An antibody Fv against an HTH hxlR-type domain-containing protein

The starting design is an antibody Fv that uses both chains to meet its target, an HTH hxlR-type domain-containing protein. All structures and binding effects described here are computed, not measured.

Target sequence: MGKIKETSTHFENKKMLADECSEVYAAGIIGGQWSLVICSWLTNGKMRFGELKKAIPNITERMLTMQLRKLEKHRILTRTVYAEVPPRVEYELTEIGYELKPIITQLEQWGERHKNLDIK

Starting design: VH: QVQLVQSGAEVKKPGSSVKVSCKASGGTSSRVIVHWVRQAPGQGLEWMGGIIPAVGRADYNQRFKGRVTITADESTSTAYMELSSLRSEDTAVYYCARNKGRSLVMNILVYWGQGTLVTVSS VL: DIVMTQTPLSLSVTPGQPASISCRSSQSLQYSNGFAYLHWYLQKPGQSPQLLISFVSNRASGVPDRFSGSGSGTDFTLKISRVEAEDVGVYYCMQILKTTATFGQGTKLEIK

Predicted complex (target, then binder):
């Protein structure tokens, strides 16, 4: 029994939690630091891949690609290709994606307060 | 904490250009949005545009389309606003302002520069 | 463009009396969860503007509790429960719902 075979059972369990818990469903879309940081940058307008890569320290091109594809799949952002040489590709939050802005704002407010609890 | 220090007052002739600088000191955040806001004598505040220095991409109030260029030099923590084809109605105090930093979604003008008076007269 | 309209444009208030300033936007500043991107600034005579209230009702550091903000959708209000001499200046509401900002016209507060 390899870990690859366990992924089908793991996938089924993960789907059950998302069906029961809306916060687990949401975490499957925007969970993790990369998705939140990408959305945070995009709240200030369209950005190219290279701009996002530069703006987010230590993110690899592979990871950024994966995260952007995930967010596009869930309609959080749209990808637009402009005919140029080389082609210009821009990413922009959708209307639904912009609904994350106040959620991220509240996460940042909570995180700042929690970070500052370490007194002394 | 963060201080925004702007370049000094300028007197300009109609048709010329002015470039105002805004240097940040005391802070170390890279998640920064710098805004430019002007105020004509006896008038209210007017947003001109803003820039994210880490990316270098600016957004503008369309009322200034074609006349305003906002840039930033991240290595010197300095933002610039250049207004071209000056007219007498461009006489105003020009402010830079920015967010606290470390948050792009909390785009609140927390820190303000001292203002730069630009006088346009013949 | 989101237009921000303040009323009144001028207030003359006896010290110790309340003051109320209205700010109306041409479209909702509120996201579906009720969170609104509406802020208030005060510009005292001869000074740069300063943040007074963020996100409708959150007082900035050092702002006395006699200042309060409320509202939702397109209608927002700044209240001063007891006006003091140090409160003179021009009050501005501001929106930045997405990437561009708009100020209201300003409300000048004077002591009678």
């Amino acid at each position: 029994m390899g870990k690859i075979k366990e992924t089908s059972t793991h996938f089924e369990n993960k789907k059950m939690l998302a069906d029961e818990c809306s916060e687990v469903y949401a975490a499957g879309i925007i969970g993790g630091q990369w998705s939140l940081v990408i959305c945070s940058w995009l709240t200030n307008g369209k950005m190219r891949f290279g701009e996002l890569k530069k703006a987010i320290p230590n993110i690899t091109e592979r990871m950024l690609t994966m995260q952007l594809r995930k967010l596009e799949k869930h309609r959080i952002l749209t990808r637009t290709v402009y005919a140029e040489v080389p082609p210009r590709v821009e990413y922009e939050l959708t209307e639904i994606g912009y609904e994350l802005k106040p959620i991220i704002t509240q996460l940042e407010q909570w995180g700042e307060r929690h970070k500052n609890l370490d007194i002394k | 904490q963060v201080q925004l220090v702007q370049s000094g007052a300028e007197v300009k002739k109609p048709g010329s250009s002015v470039k105002v600088s805004c240097k940040a000191s005391g802070g170390t955040s890279s998640r920064v949005i710098v805004h430019w806001v002007r105020q004509a004598p006896g008038q209210g505040l007017e947003w001109m545009g803003g820039i994210i220095p880490a990316v270098g991409r600016a957004d503008y109030n369309q009322r200034f389309k074609g006349r305003v260029t906002i840039t930033a030099d991240e290595s010197t923590s300095t933002a610039y606003m250049e207004l071209s084809s000056l007219r007498s109605e461009d006489t105003a105090v020009y402010y830079c302002a920015r967010n606290k930093g470390r948050s792009l979604v909390m785009n609140i003008l927390v820190y303000w520069g001292q203002g730069t008076l630009v006088t346009v007269s013949s | 463009d989101i237009v921000m309209t303040q009323t009144p444009l001028s207030l003359s208030v006896t010290p110790g009396q309340p003051a109320s300033i209205s700010c109306r936007s041409s479209q909702s500043l509120q996201y579906s969860n009720g969170f609104a991107y509406l802020h208030w600034y005060l510009q005292k005579p001869g000074q740069s503007p300063q943040l007074l209230i963020s996100f409708v009702s959150n007082r900035a550091s050092g702002v006395p509790d006699r200042f309060s903000g409320s509202g939702s959708g397109t209608d927002f209000t700044l209240k001063i429960s007891r006006v003091e001499a140090e409160d003179v200046g021009v009050y501005y509401c501001m929106q930045i719902l997405k990437t561009t900002a708009t100020f209201g016209q300003g409300t000048k507060l004077e002591i009678k």

Numbering is sequential along each chain and follows no antibody scheme. Binder residues carry VH or VL; all others are the target's.

VH CDR-H2 lies over Trp41, Asn44, Lys46, Met47 and Glu51, while CDR-H3 places VH Val105 between the helix bearing Ser40 and the one bearing Ile104 and Glu108. VL follows that second helix, with VL Tyr31, VL Phe35 and VL Tyr37 gathered around Pro102. Each candidate is made from, and compared with, the incumbent, meaning the best design so far.

1. With VL I96N in CDR-L3, predicted affinity increases. The isoleucine only grazes Lys101, whereas the asparagine hydrogen-bonds to it through its own backbone. The polar side chain may help the loop settle against the lysine, although several VH contacts shift too. This candidate becomes the incumbent.

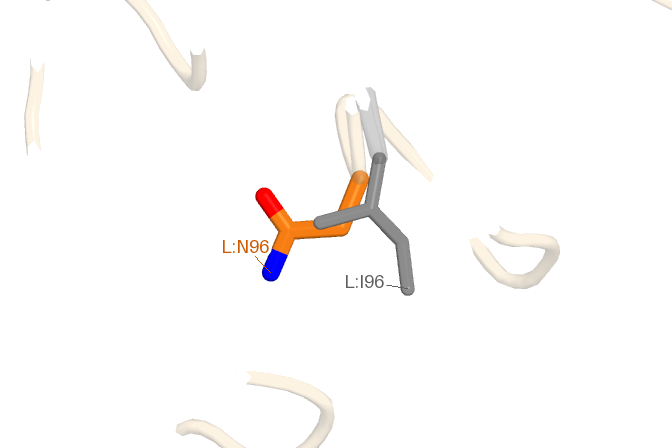
VL I96N, with no target residue near enough to draw; close-ups show old side chains in gray, new ones in orange and target residues in blue. Each close-up shows one of several predicted models, with close polar atoms joined by dashes; the text goes by what most predictions agree on, which may be fewer bonds.

2. VH V55I and VH R57K, both in CDR-H2, leave predicted affinity about the same. The larger isoleucine keeps Glu51 and Ala55 and also reaches Lys54. The lysine retains the hydrogen bond to the Lys46 backbone and touches Met47, but lacks arginine's salt bridge to Glu51. Gains and losses may cancel, and the incumbent stays.

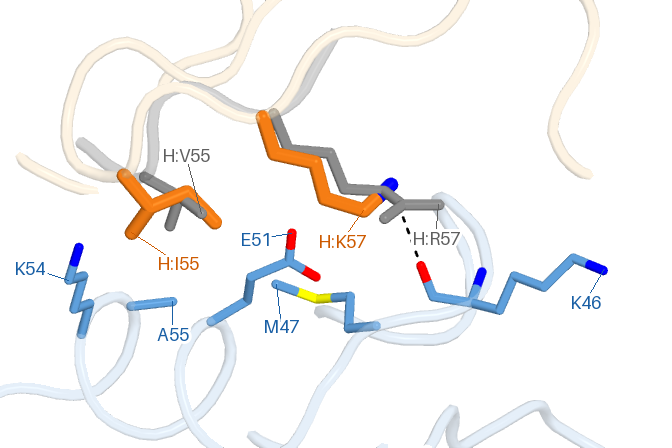
VH V55I and VH R57K beside Lys46, Met47, Glu51, Lys54 and Ala55.

3. VL T99N in CDR-L3 gives a candidate about as likely to bind, by the model. Both side chains are small and polar, and both rest against Asn44 and Gly45, so they appear interchangeable here. The threonine is kept.

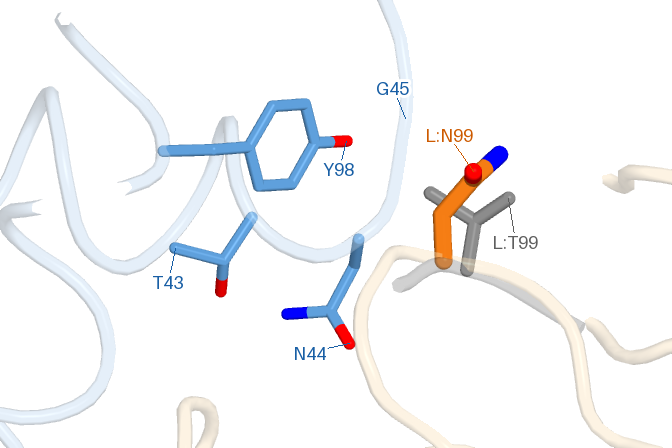
VL T99N with Thr43, Asn44, Gly45 and Tyr98.

4. When VH I52L in CDR-H2 is paired with VL L97F in CDR-L3, predicted affinity hardly moves. Leucine meets Trp41 as isoleucine does. VL position 97 bonds to Lys101 through its backbone, which phenylalanine supplies as well, and the ring finds no new partner. Neither mutation is carried forward.

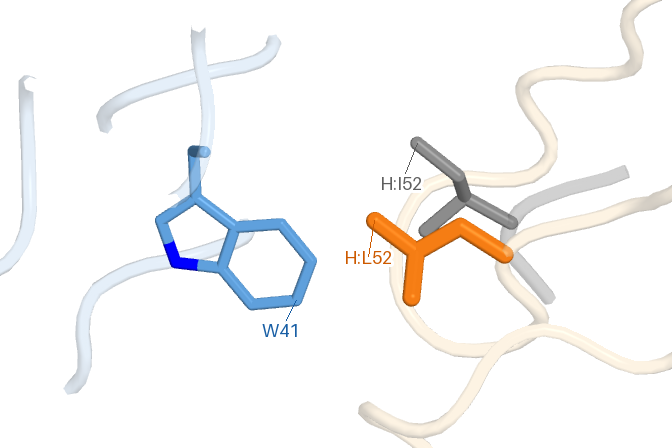
VH I52L next to Trp41.

5. The CDR-H3 mutations VH R102N and VH L104T leave predicted affinity level. The arginine has no steady partner, and the asparagine merely brushes Glu108. Threonine keeps leucine's contact with Ser40, adds Ile104, and hydrogen-bonds to Ser40, Asn44 and Glu108. Those bonds may only repay the cost of taking polar groups out of water. The incumbent stands.

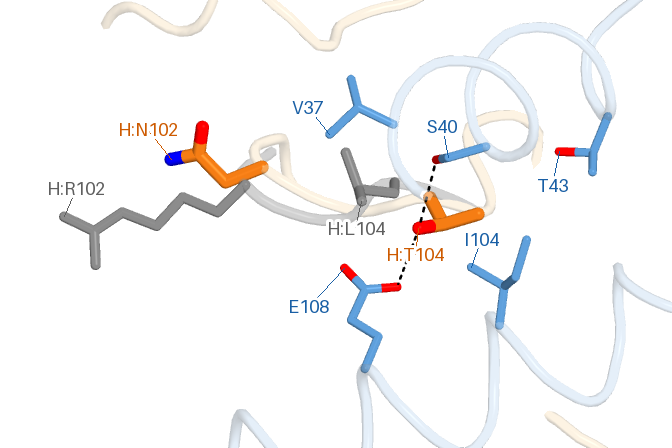
VH R102N and VH L104T with Val37, Ser40, Thr43, Ile104 and Glu108.

6. Carrying VH D59Q in CDR-H2 and VL K98R in CDR-L3, the design is more likely to bind, by the model. Aspartate scarcely reaches Asn44, but the longer glutamine, which can donate a hydrogen bond, engages its backbone. The arginine repeats what lysine does: a salt bridge to Glu95, contact with Tyr98 and a backbone hydrogen bond to Lys101. This comparison alone cannot divide the credit. Both mutations enter the incumbent.

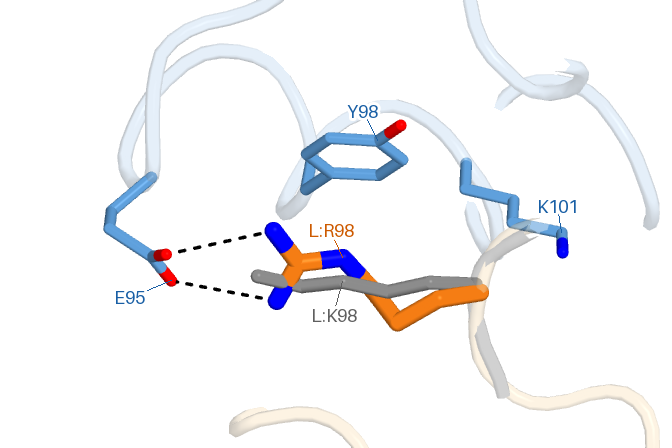
VL K98R with Glu95, Tyr98 and Lys101.

7. With VL Y37N in CDR-L1, predicted affinity decreases sharply. The tyrosine lies against Lys101 and Pro102 and hydrogen-bonds to Thr105 and the Lys101 backbone. The much shorter asparagine manages only a glancing contact with Lys101. VL Tyr31 and VL Asn33 also lose Pro102, suggesting that the ring seats the whole loop on the helix. The tyrosine stays.

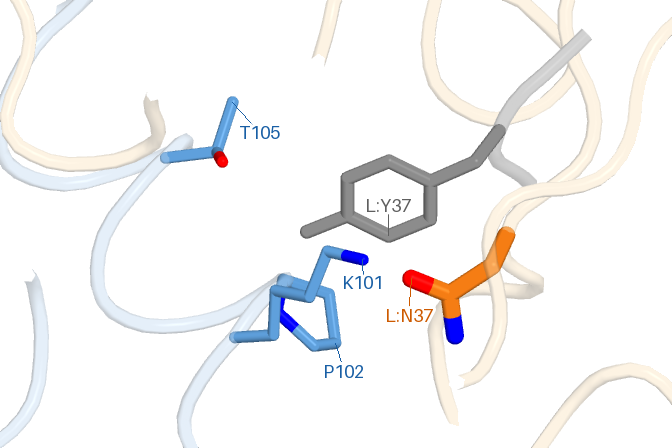
VL Y37N with Lys101, Pro102 and Thr105.

8. VH L104H in CDR-H3 plus VL Y31W in CDR-L1 makes the design less likely to bind, by the model. Histidine keeps Ser40 and adds Trp41 and a backbone hydrogen bond to Asn44. Tryptophan holds Tyr98 and Pro102 but gives up tyrosine's contacts with Glu99 and Lys101. The bulkier ring may fit the helix less well, though either mutation could be responsible. Both are dropped.

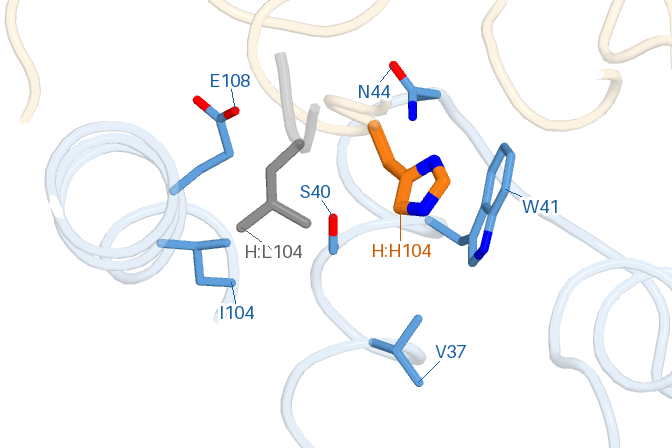
VH L104H among Val37, Ser40, Trp41, Asn44, Ile104 and Glu108.

9. Combining VH R57Y with VH L104W brings a large decrease in predicted affinity. Tyrosine preserves the bond to the Lys46 backbone but cannot replace the incumbent's salt bridges to Glu51 and Glu90. Tryptophan touches Trp41 instead of Ser40, and VH Gln59 loses its bond to Asn44. Lost charge pairing and extra bulk are both plausible causes. The incumbent is unchanged.

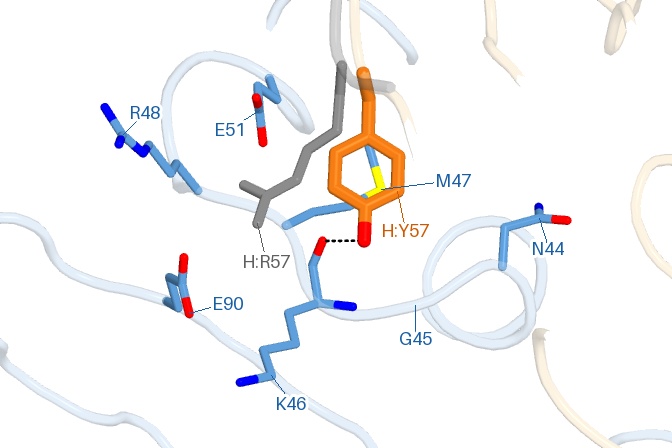
VH R57Y near Asn44, Gly45, Lys46, Met47, Arg48, Glu51 and Glu90.

10. VH R31L in CDR-H1 decreases predicted affinity. Both residues lean on Trp41, so the immediate contacts do not explain it. The arginine does pair with Glu108 in the starting design, which hints that its charge matters. It is retained.

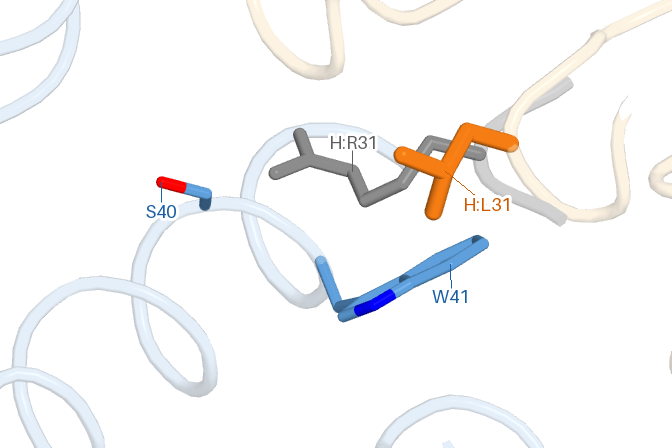
VH R31L beside Ser40 and Trp41.

11. The candidate with VH S103R in CDR-H3 is less likely to bind, by the model. Serine and arginine each just skim Glu108, and the added charge forms no salt bridge. The contacts give no clear reason for the loss; perhaps the loop prefers a small residue here. The serine remains.

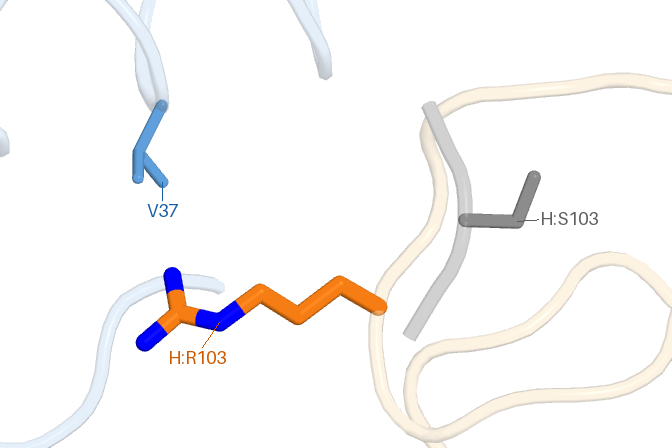
VH S103R with Val37, the old binder laid onto the new pose.

12. With VH R57Q and VH L104F, predicted affinity holds roughly steady. Glutamine gives up the salt bridges to Glu51 and Glu90, but keeps the Lys46 backbone bond and adds hydrogen bonding to Asn44. Phenylalanine extends leucine's Ser40 contact to Trp41 and Asn44, and its backbone bonds to Glu108. These gains may offset the missing charge. Neither mutation is adopted.

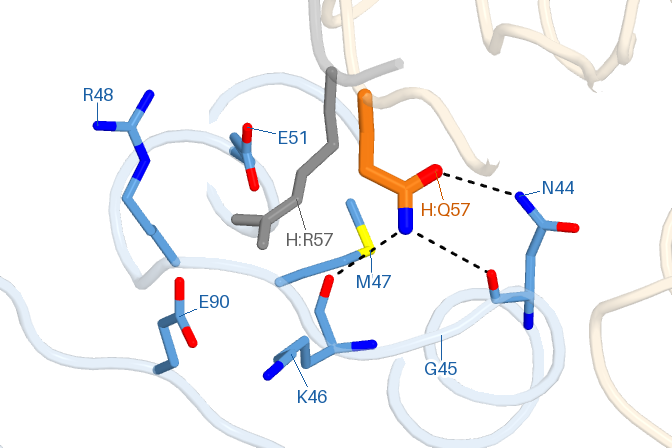
VH R57Q near Asn44, Gly45, Lys46, Met47, Arg48, Glu51 and Glu90.

13. VL R98K puts the starting lysine back in CDR-L3, and predicted affinity decreases. Since VH Gln59 is still present, this isolates a benefit of the arginine from candidate 6. Both residues make the same kinds of contact with Glu95, Tyr98 and Lys101, leaving the cause unclear, though a flat guanidinium group may suit the neighbouring carboxylate and ring better. The incumbent keeps its arginine.

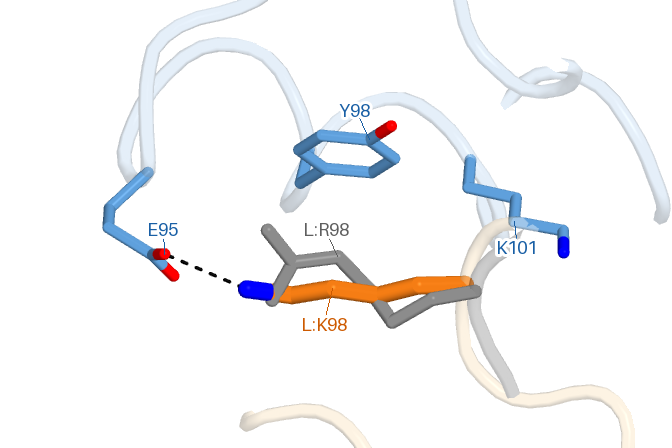
VL R98K with Glu95, Tyr98 and Lys101.

14. VH S30R in CDR-H1 increases predicted affinity. The serine makes only a faint contact with Trp41, while the arginine hydrogen-bonds to the backbone of Lys54. With a backbone partner, the gain probably reflects reach and hydrogen-bond donation more than charge pairing. This candidate becomes the incumbent.

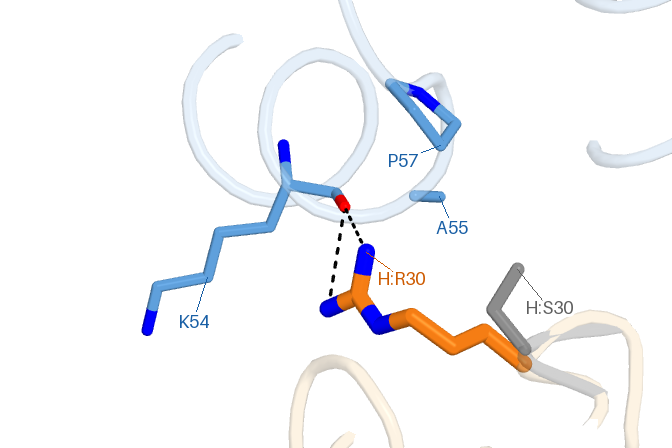
VH S30R with Lys54, Ala55 and Pro57.

The best design overall is candidate 14, which carries VH S30R, VH D59Q, VL I96N and VL K98R. By the model, it is far more likely to bind than the start, and its interface is predicted with confidence.

Final design: VH: QVQLVQSGAEVKKPGSSVKVSCKASGGTSRRVIVHWVRQAPGQGLEWMGGIIPAVGRAQYNQRFKGRVTITADESTSTAYMELSSLRSEDTAVYYCARNKGRSLVMNILVYWGQGTLVTVSS VL: DIVMTQTPLSLSVTPGQPASISCRSSQSLQYSNGFAYLHWYLQKPGQSPQLLISFVSNRASGVPDRFSGSGSGTDFTLKISRVEAEDVGVYYCMQNLRTTATFGQGTKLEIK

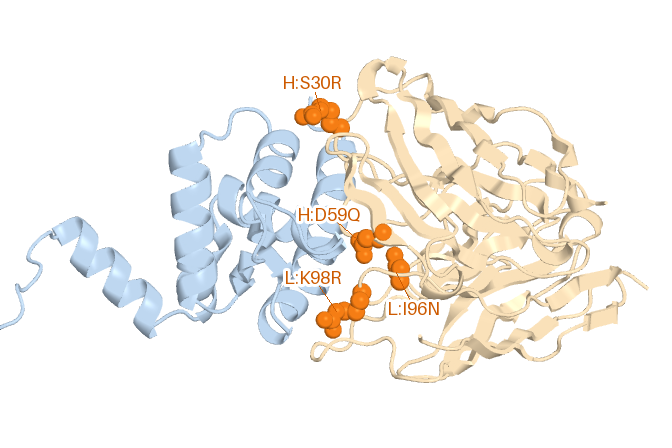
The whole final complex, with the target pale blue, the binder pale orange and side chains that differ from the start as orange spheres.

Along the helix from Glu95 to Thr105, the predictions favor aromatic contact backed by hydrogen bonds. VL Tyr37 is the clearest anchor, with VL Tyr31 and VL Phe35 joining it around Pro102. In CDR-L3, whose backbone engages Lys101, asparagine is preferred to isoleucine at VL 96, and arginine to lysine at VL 98, opposite Glu95.

On VH, the predictions favor long polar side chains around a hydrophobic centre. Arginine suits VH 30, by the Lys54 backbone, and VH 31, by Trp41 and Glu108. VH Gln59 reaches Asn44 and VH Arg57 pairs with Glu51 and Glu90, though neither is tested alone. In the centre, VH Ile52 and VH Leu104 cover Trp41, and VH Val105, which is never varied, spans the two helices.

The changes to avoid, as modelled, are shortening VL Tyr37 to asparagine, replacing VH Arg31 with leucine and putting arginine at VH 103, along with the pairs VH R57Y with VH L104W and VH L104H with VL Y31W. Extra contacts alone are a poor guide, since threonine and phenylalanine at VH 104 both add them in candidates whose predicted affinity stays level.